The target is a thioesterase from Verrucomicrobiota.

Target sequence: MNLRNQVESFLRDKIPLATAMGVRVVTLDPLAIEAPVALNSNHLGTAFGGSINAVATLAGYALLWLALHDDPSVRLVIAESSIRFLRPVRNTIRAVCGRPEESLTTLKSELAAHNRGRIRLRVRVEEGGAPAAEFEGLFVAIRSD

Starting binder sequence: MRVEVRREMGEDVDGNPEVVFVADVILPGKENKKGIDLYVRVIARTRDDARDQAIAELKFMAAA

Backbone model:
């Protein structure tokens, strides 16, 4: 199974709602996931804000899974999230999570030293090259002894 | 669970003023299976959207 499919399986196996939303992993670098508006619409025919927020959260989870999946003793939790909705999304919810190399290095050092680390990730939701929502999440990685 | 919603003057992506609603939702660690305090903020153009989306995201975070 290739790595993209492994990330999708992680999301689906751990988070049943990801399957219901029709989430796909499109690229790994940059990390981008998509979900169809057709399965995530509001009464106006645009994407439901809750689905936009959830897809952005999943992009953060996916990025961290990629960075940490070689250590099966690590659990991921999101502790804080903030989102600002900017524009409607009409066709496809596309969430892109940047890979913050310095912050990931710090997270791995914290995990090594304390079995626990925190990292802040930014996710942009976009359509047609324009921002539709801006998300930030504080994620916690916890390694069992 | 504690929910607060407030009205603020914000800016759109082009820098124009706009009224927004900020919902803050907190679920204490002792009230969820993750065992840590969970916090969600949603900034939206209506009060109902901010509140409803923040509660929904908190429930998603607690389950994920």
């Amino acid at each position: 199974m290739n790595l993209r499919n492994q990330v999708e399986s992680f999301l689906r196996d751990k988070i049943p709602l990801a399957t219901a939303m029709g989430v796909r992993v499109v690229t790994l670098d940059p990390l981008a996931i998509e979900a169809p508006v057709a399965l995530n619409s509001n009464h106006l025919g645009t994407a439901f804000g809750g689905s936009i927020n959830a897809v952005a959260t999943l992009a953060g989870y996916a990025l961290l899974w990629l960075a940490l999946h070689d250590d099966p003793s690590v659990r991921l939790v999101i502790a804080e999230s903030s989102i600002r909705f900017l524009r409607p999304v009409r066709n496809t919810i596309r969430a892109v999570c940047g890979r913050p190399e310095e912050s990931l290095t710090t997270l791995k050092s914290e995990l090594a030293a304390h079995n626990r680390g925190r990292i802040r990730l930014r996710v942009r939701v976009e359509e047609g090259g324009a921002p539709a929502a801006e998300f930030e999440g504080l994620f916690v990685a916890i390694r069992s002894d | 669970m504690r929910v607060e919603v407030r009205r603020e003057m914000g800016e759109d992506v082009d820098g124009n003023p706009e009224v927004v609603f900020v919902a803050d939702v907190i679920l204490p660690g002792k009230e969820n299976k993750k065992g840590i305090d969970l916090y969600v903020r949603v900034i939206a153009r209506t009060r109902d959207d901010a509140r409803d989306q923040a509660i929904a995201e908190l429930k998603f975070m607690a389950a994920a």

All structures and binding outcomes described here are computed predictions, with no experimental measurements behind them.

The first design carries Gln53→Ser in the binder's helix, where glutamine rests against target Gly49 and Phe85. Were the binder to take on this edit, the predicted result would be a large improvement in binding. Serine keeps both contacts, while binder Ala56 now meets target Phe48 and binder Glu57 hydrogen-bonds to the backbone of target Ala54. The smaller side chain probably lets the helix settle closer. This becomes the working design.

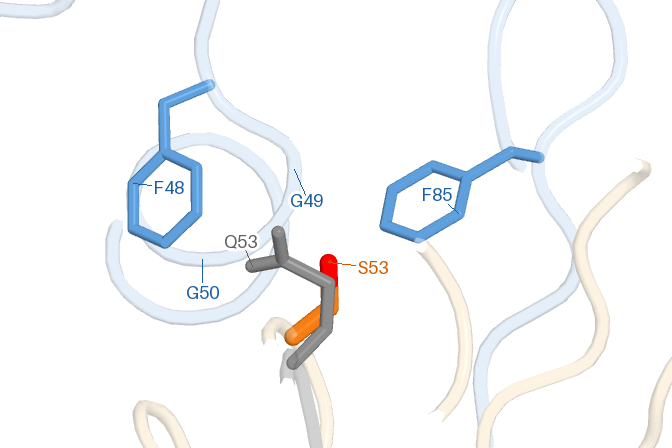
Gln53→Ser beside target Phe48, Gly49, Gly50 and Phe85, with the old side chain gray, the new one orange and target residues blue. These views use one predicted model apiece and draw its polar contacts as dashes; the discussion ignores those that don't recur across predictions.

Val40→Leu enlarges a residue in the binder's third strand that only grazes target Asn53 and Ser81. Predicted binding deteriorates sharply, and no reliable bound arrangement emerges. Despite its light contacts, the position may lack room for a longer side chain. Val40 stays.

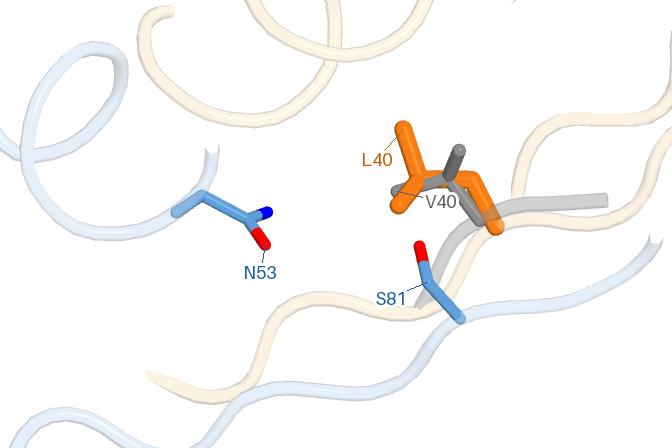
Val40→Leu near target Asn53 and Ser81.

Phe60→Glu replaces a ring on the binder's helix that nestles among target Ile15, Leu17, Ala54, Thr57 and Leu58. The binder is now expected to bind far less readily, and its placement becomes uncertain. Burying a carboxylate in this largely nonpolar patch would probably be costly, as would losing the ring's broad surface.

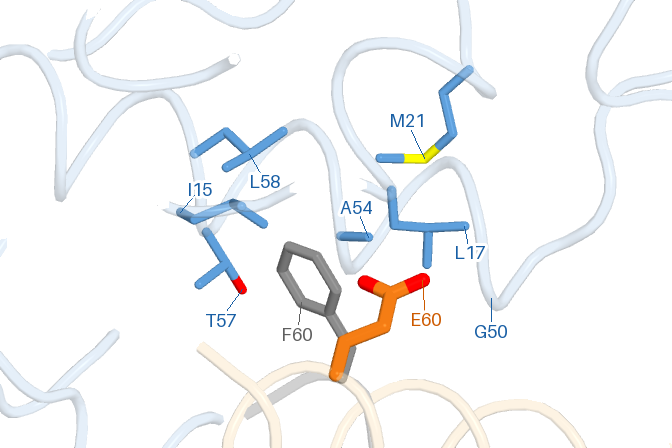
Phe60→Glu, overlaid on the earlier pose, among target Ile15, Leu17, Ala54, Thr57 and Leu58.

Glu57→Arg reverses the charge of a helix residue that touches target Asn53 and hydrogen-bonds to target Thr57 and the Ala54 backbone. The computed result is a large loss of binding, with no well-defined complex. Arginine is longer and donates hydrogen bonds where glutamate accepts them, so it probably cannot serve the same partners.

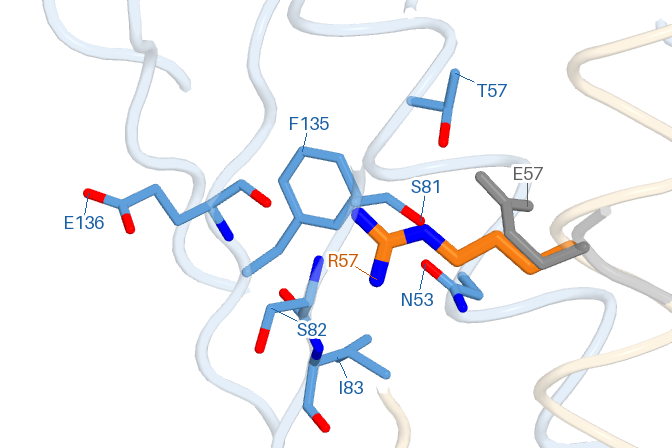
Glu57→Arg, overlaid on the earlier pose, near target Asn53, Thr57, Ser81 and Phe135.

Ile43→Leu alters a third-strand residue that lies against target Arg84 and forms backbone hydrogen bonds with target Ile83 and Phe85. Predicted binding remains comparable. Leucine preserves all these contacts, suggesting that either branching pattern fits at this size. The working design keeps isoleucine.

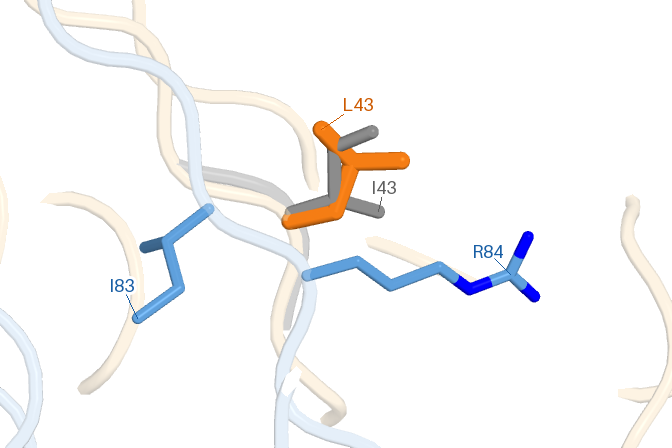
Ile43→Leu beside target Ile83 and Arg84.

Val42→His changes the neighbouring binder residue, whose side chain meets target Ile83 and Phe85. The modelled binder now binds much less readily and has no dependable position on the target. A larger, polar ring likely suits these hydrophobic partners poorly.

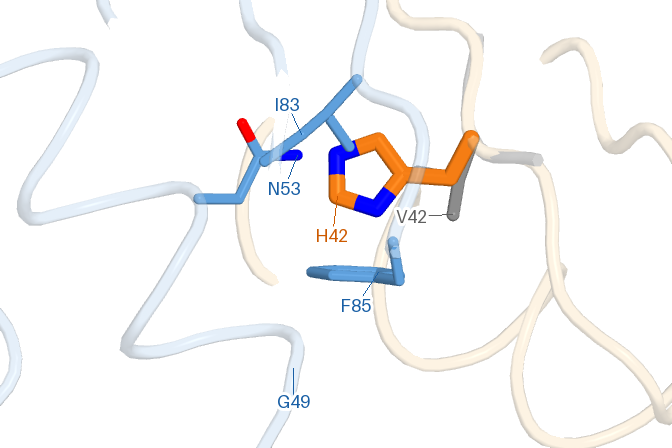
Val42→His, overlaid on the earlier pose, near target Gly49, Asn53, Ile83 and Phe85.

Glu57→Lys returns to the binder glutamate that engages target Asn53, Ala54 and Thr57. Adopting it would bring a large predicted loss of binding, leaving the complex unresolved. Like arginine, lysine is positive and cannot accept side-chain hydrogen bonds, which supports a specific role for the carboxylate.

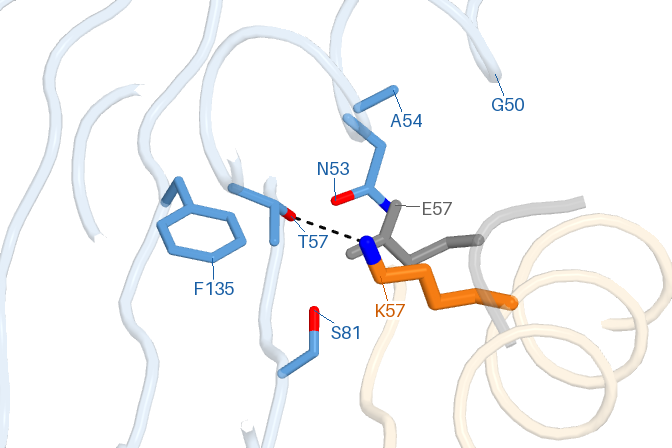
Glu57→Lys near target Asn53, Ala54 and Thr57.

Ser53→Asp places a charge where the binder's serine contacts target Gly49 and Phe85. Computed binding deteriorates greatly, and no trustworthy contacts can be assigned. Aspartate and glutamine are both larger than serine, so space is probably tight, and aspartate may also pay for shedding water. Ser53 stays.

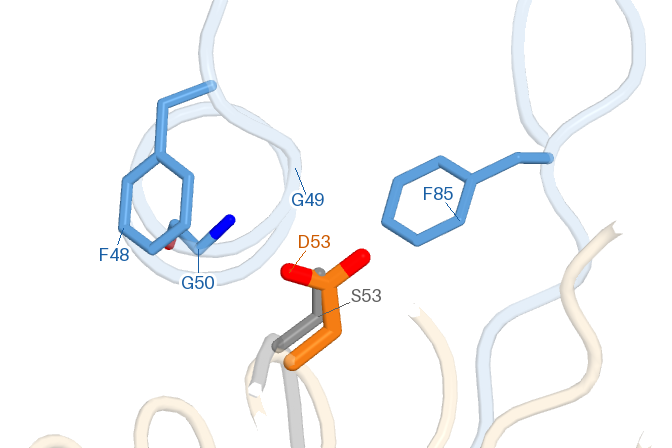
Ser53→Asp, overlaid on the earlier pose, beside target Phe48, Gly49, Gly50 and Phe85.

Ala64→Leu enlarges the binder's C-terminal residue, which touches target Ile15 and Tyr61. The binder is now predicted to bind more readily. In this model leucine retains only the Ile15 contact, so the contacts alone do not explain the gain, although it may bury more nonpolar surface. Leu64 joins Ser53 in the working design.

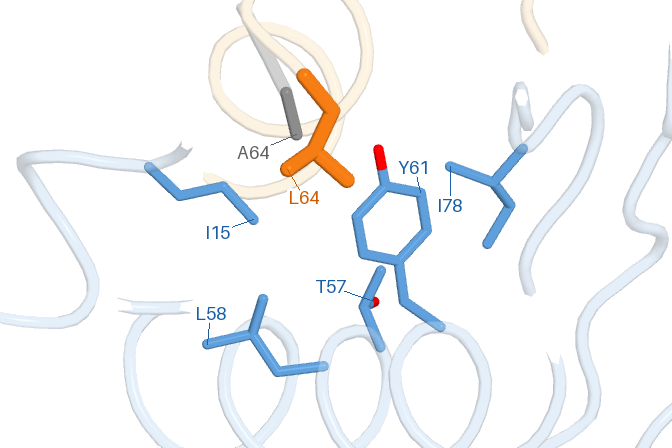
Ala64→Leu among target Ile15, Thr57, Leu58, Tyr61 and Ile78.

Leu64→Arg exchanges that leucine, lying against target Ile15, for a long, charged residue. The expected result is a large loss of binding, without a settled bound structure. Since alanine and leucine both fare better, the site appears to prefer a nonpolar side chain.

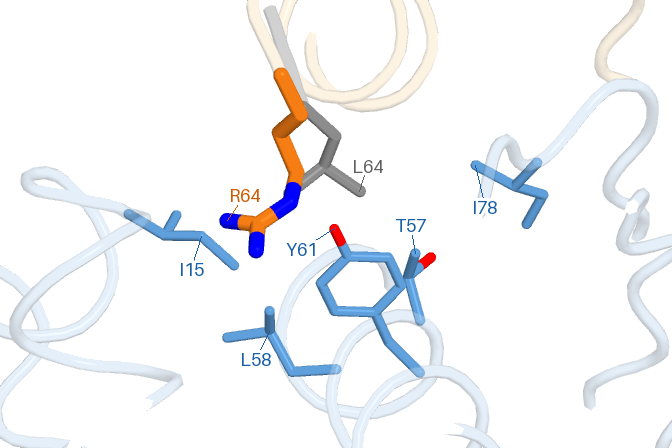
Leu64→Arg, overlaid on the earlier pose, near target Ile15, Leu58 and Tyr61.

Asp37→Glu lengthens a binder loop residue in marginal contact with target Ala79. Predicted binding deteriorates steeply. Glutamate makes no consistent target contact, binder Ile36 loses target Ala79, and a salt bridge between binder Glu18 and target Arg84 disappears. With the charge unchanged, the extra length may disturb the loop and shift the binder.

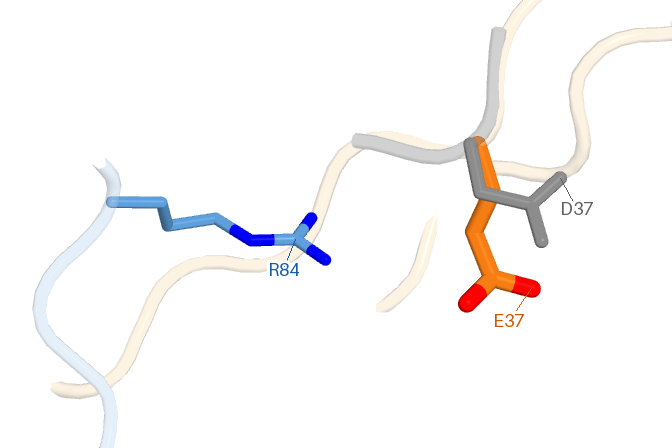
Asp37→Glu, with the old binder overlaid on the new pose and target Arg84 drawn.

Val42→Met offers a longer nonpolar side chain where binder valine meets target Ile83 and Phe85. This binder is expected to bind far less readily and cannot be placed with confidence. Taken with histidine, methionine suggests that hydrophobicity is not enough and that valine's compact, strand-favoring shape matters.

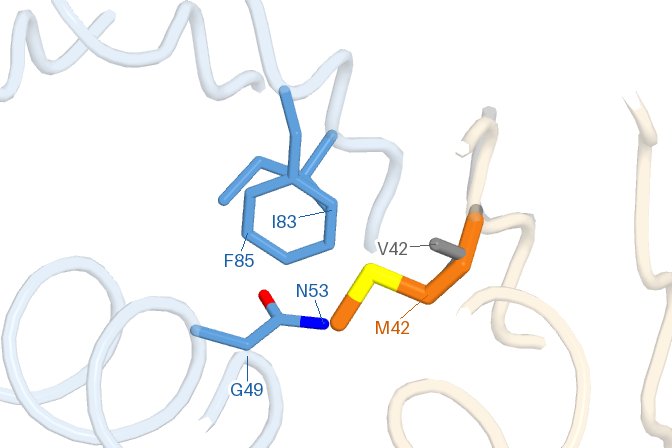
Val42→Met, overlaid on the earlier pose, near target Gly49, Asn53, Ile83 and Phe85.

Glu11→Tyr alters a residue in the binder's first strand whose backbone hydrogen-bonds to target Arg84. Were it adopted, the predicted loss of binding would be large, with no clear bound arrangement. A backbone contact does not readily explain this, though removing a negative charge near the arginine may contribute.

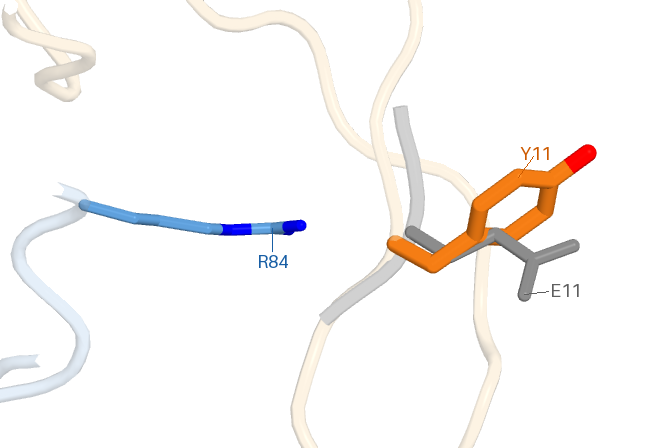
Glu11→Tyr, overlaid on the earlier pose, beside target Arg84.

Ile43→Trp puts a bulky ring where the binder pairs with target Ile83 and Phe85 and leans on target Arg84. Modelled binding deteriorates severely, and the binder's position is left in doubt. Because leucine is tolerated here, tryptophan's size is the likely obstacle.

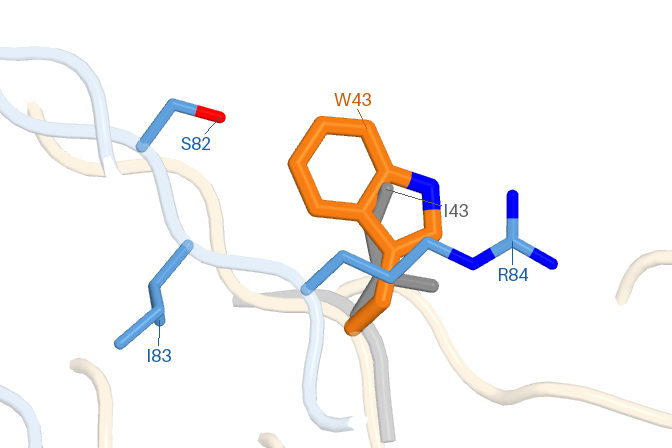
Ile43→Trp, overlaid on the earlier pose, beside target Ser82, Ile83 and Arg84.

Leu38→Gly removes a third-strand side chain that contacts target Ala79. The binder is now predicted to bind less readily. Glycine only brushes Ala79, binder Ile36 loses that contact, and binder Met61 parts from target Ala79 and Glu80. Lost bulk and added flexibility probably loosen this end of the interface. Leu38 stays.

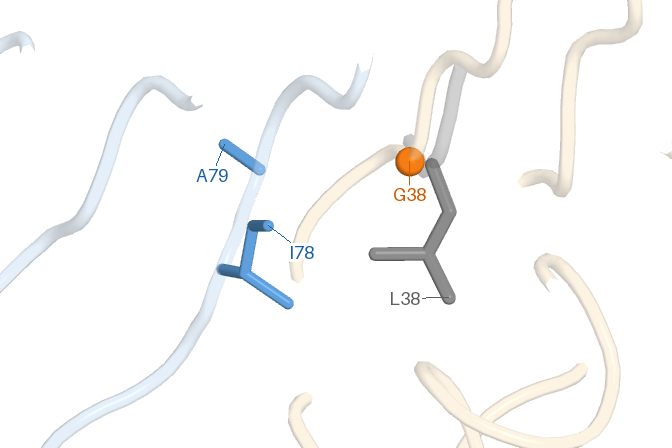
Leu38→Gly beside target Ile78 and Ala79.

Arg41→Gln neutralizes a third-strand residue that touches target Ser82 and forms backbone hydrogen bonds with target Ser81 and Ile83. The computed result is a large loss of binding. Glutamine holds no lasting target contact, and binder Glu11 and Glu18 both lose their links to target Arg84. Glutamine could in principle make the same backbone bonds, so the arginine side chain may help keep the strands aligned.

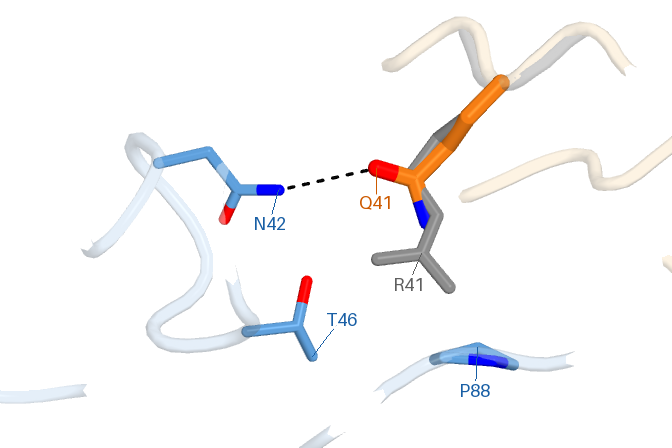
Arg41→Gln, with the old binder overlaid on the new pose and target Asn42, Thr46 and Pro88 drawn.

Tyr39→Arg changes a third-strand residue that lies against target Glu80 and pairs through its backbone with target Ala79 and Ser81. Predicted binding improves. Arginine keeps the same contacts, and its positive charge may complement Glu80, although no salt bridge is seen. The edit enters the working design.

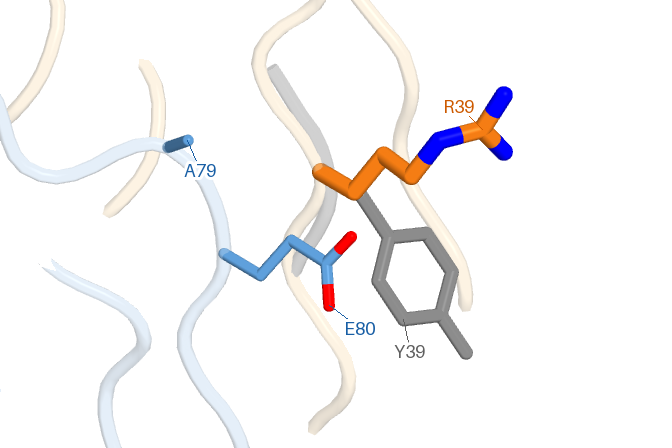
Tyr39→Arg beside target Ala79 and Glu80.

The best design overall carries Tyr39→Arg + Gln53→Ser + Ala64→Leu and is predicted to bind far better than the starting binder. In its confidently modelled interface, binder Ser53 also hydrogen-bonds to the backbone of target Gly50, and binder Leu64 touches both target Ile15 and Tyr61.

Final binder sequence: MRVEVRREMGEDVDGNPEVVFVADVILPGKENKKGIDLRVRVIARTRDDARDSAIAELKFMAAL

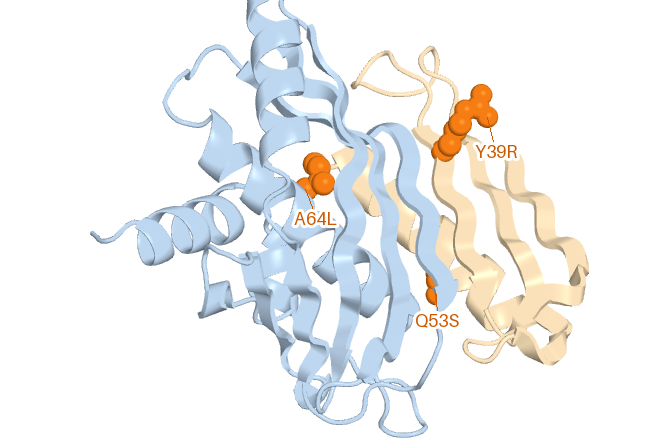
The whole final complex, with the target pale blue, the binder pale orange and side chains that differ from the start as orange spheres.

The predictions favor a binder that pairs a strand with target residues Ala79 to Phe85, through the backbone of binder positions 39, 41 and 43. Along that strand they prefer leucine at 38, arginine at 39 and 41, compact valines at 40 and 42, and isoleucine or leucine at 43. They also favor keeping binder Asp37 and Glu11, for less evident reasons.

On the binder's helix and terminus, the preferred residues are a small serine at 53 facing target Gly49, a hydrogen-bonding glutamate at 57 facing target Thr57, and nonpolar phenylalanine at 60 and leucine at 64 around target Ile15. The predictions argue against added bulk at binder positions 40, 42, 43 and 53, glycine at 38, positive charge at 57 or 64, and negative charge at 53 or 60.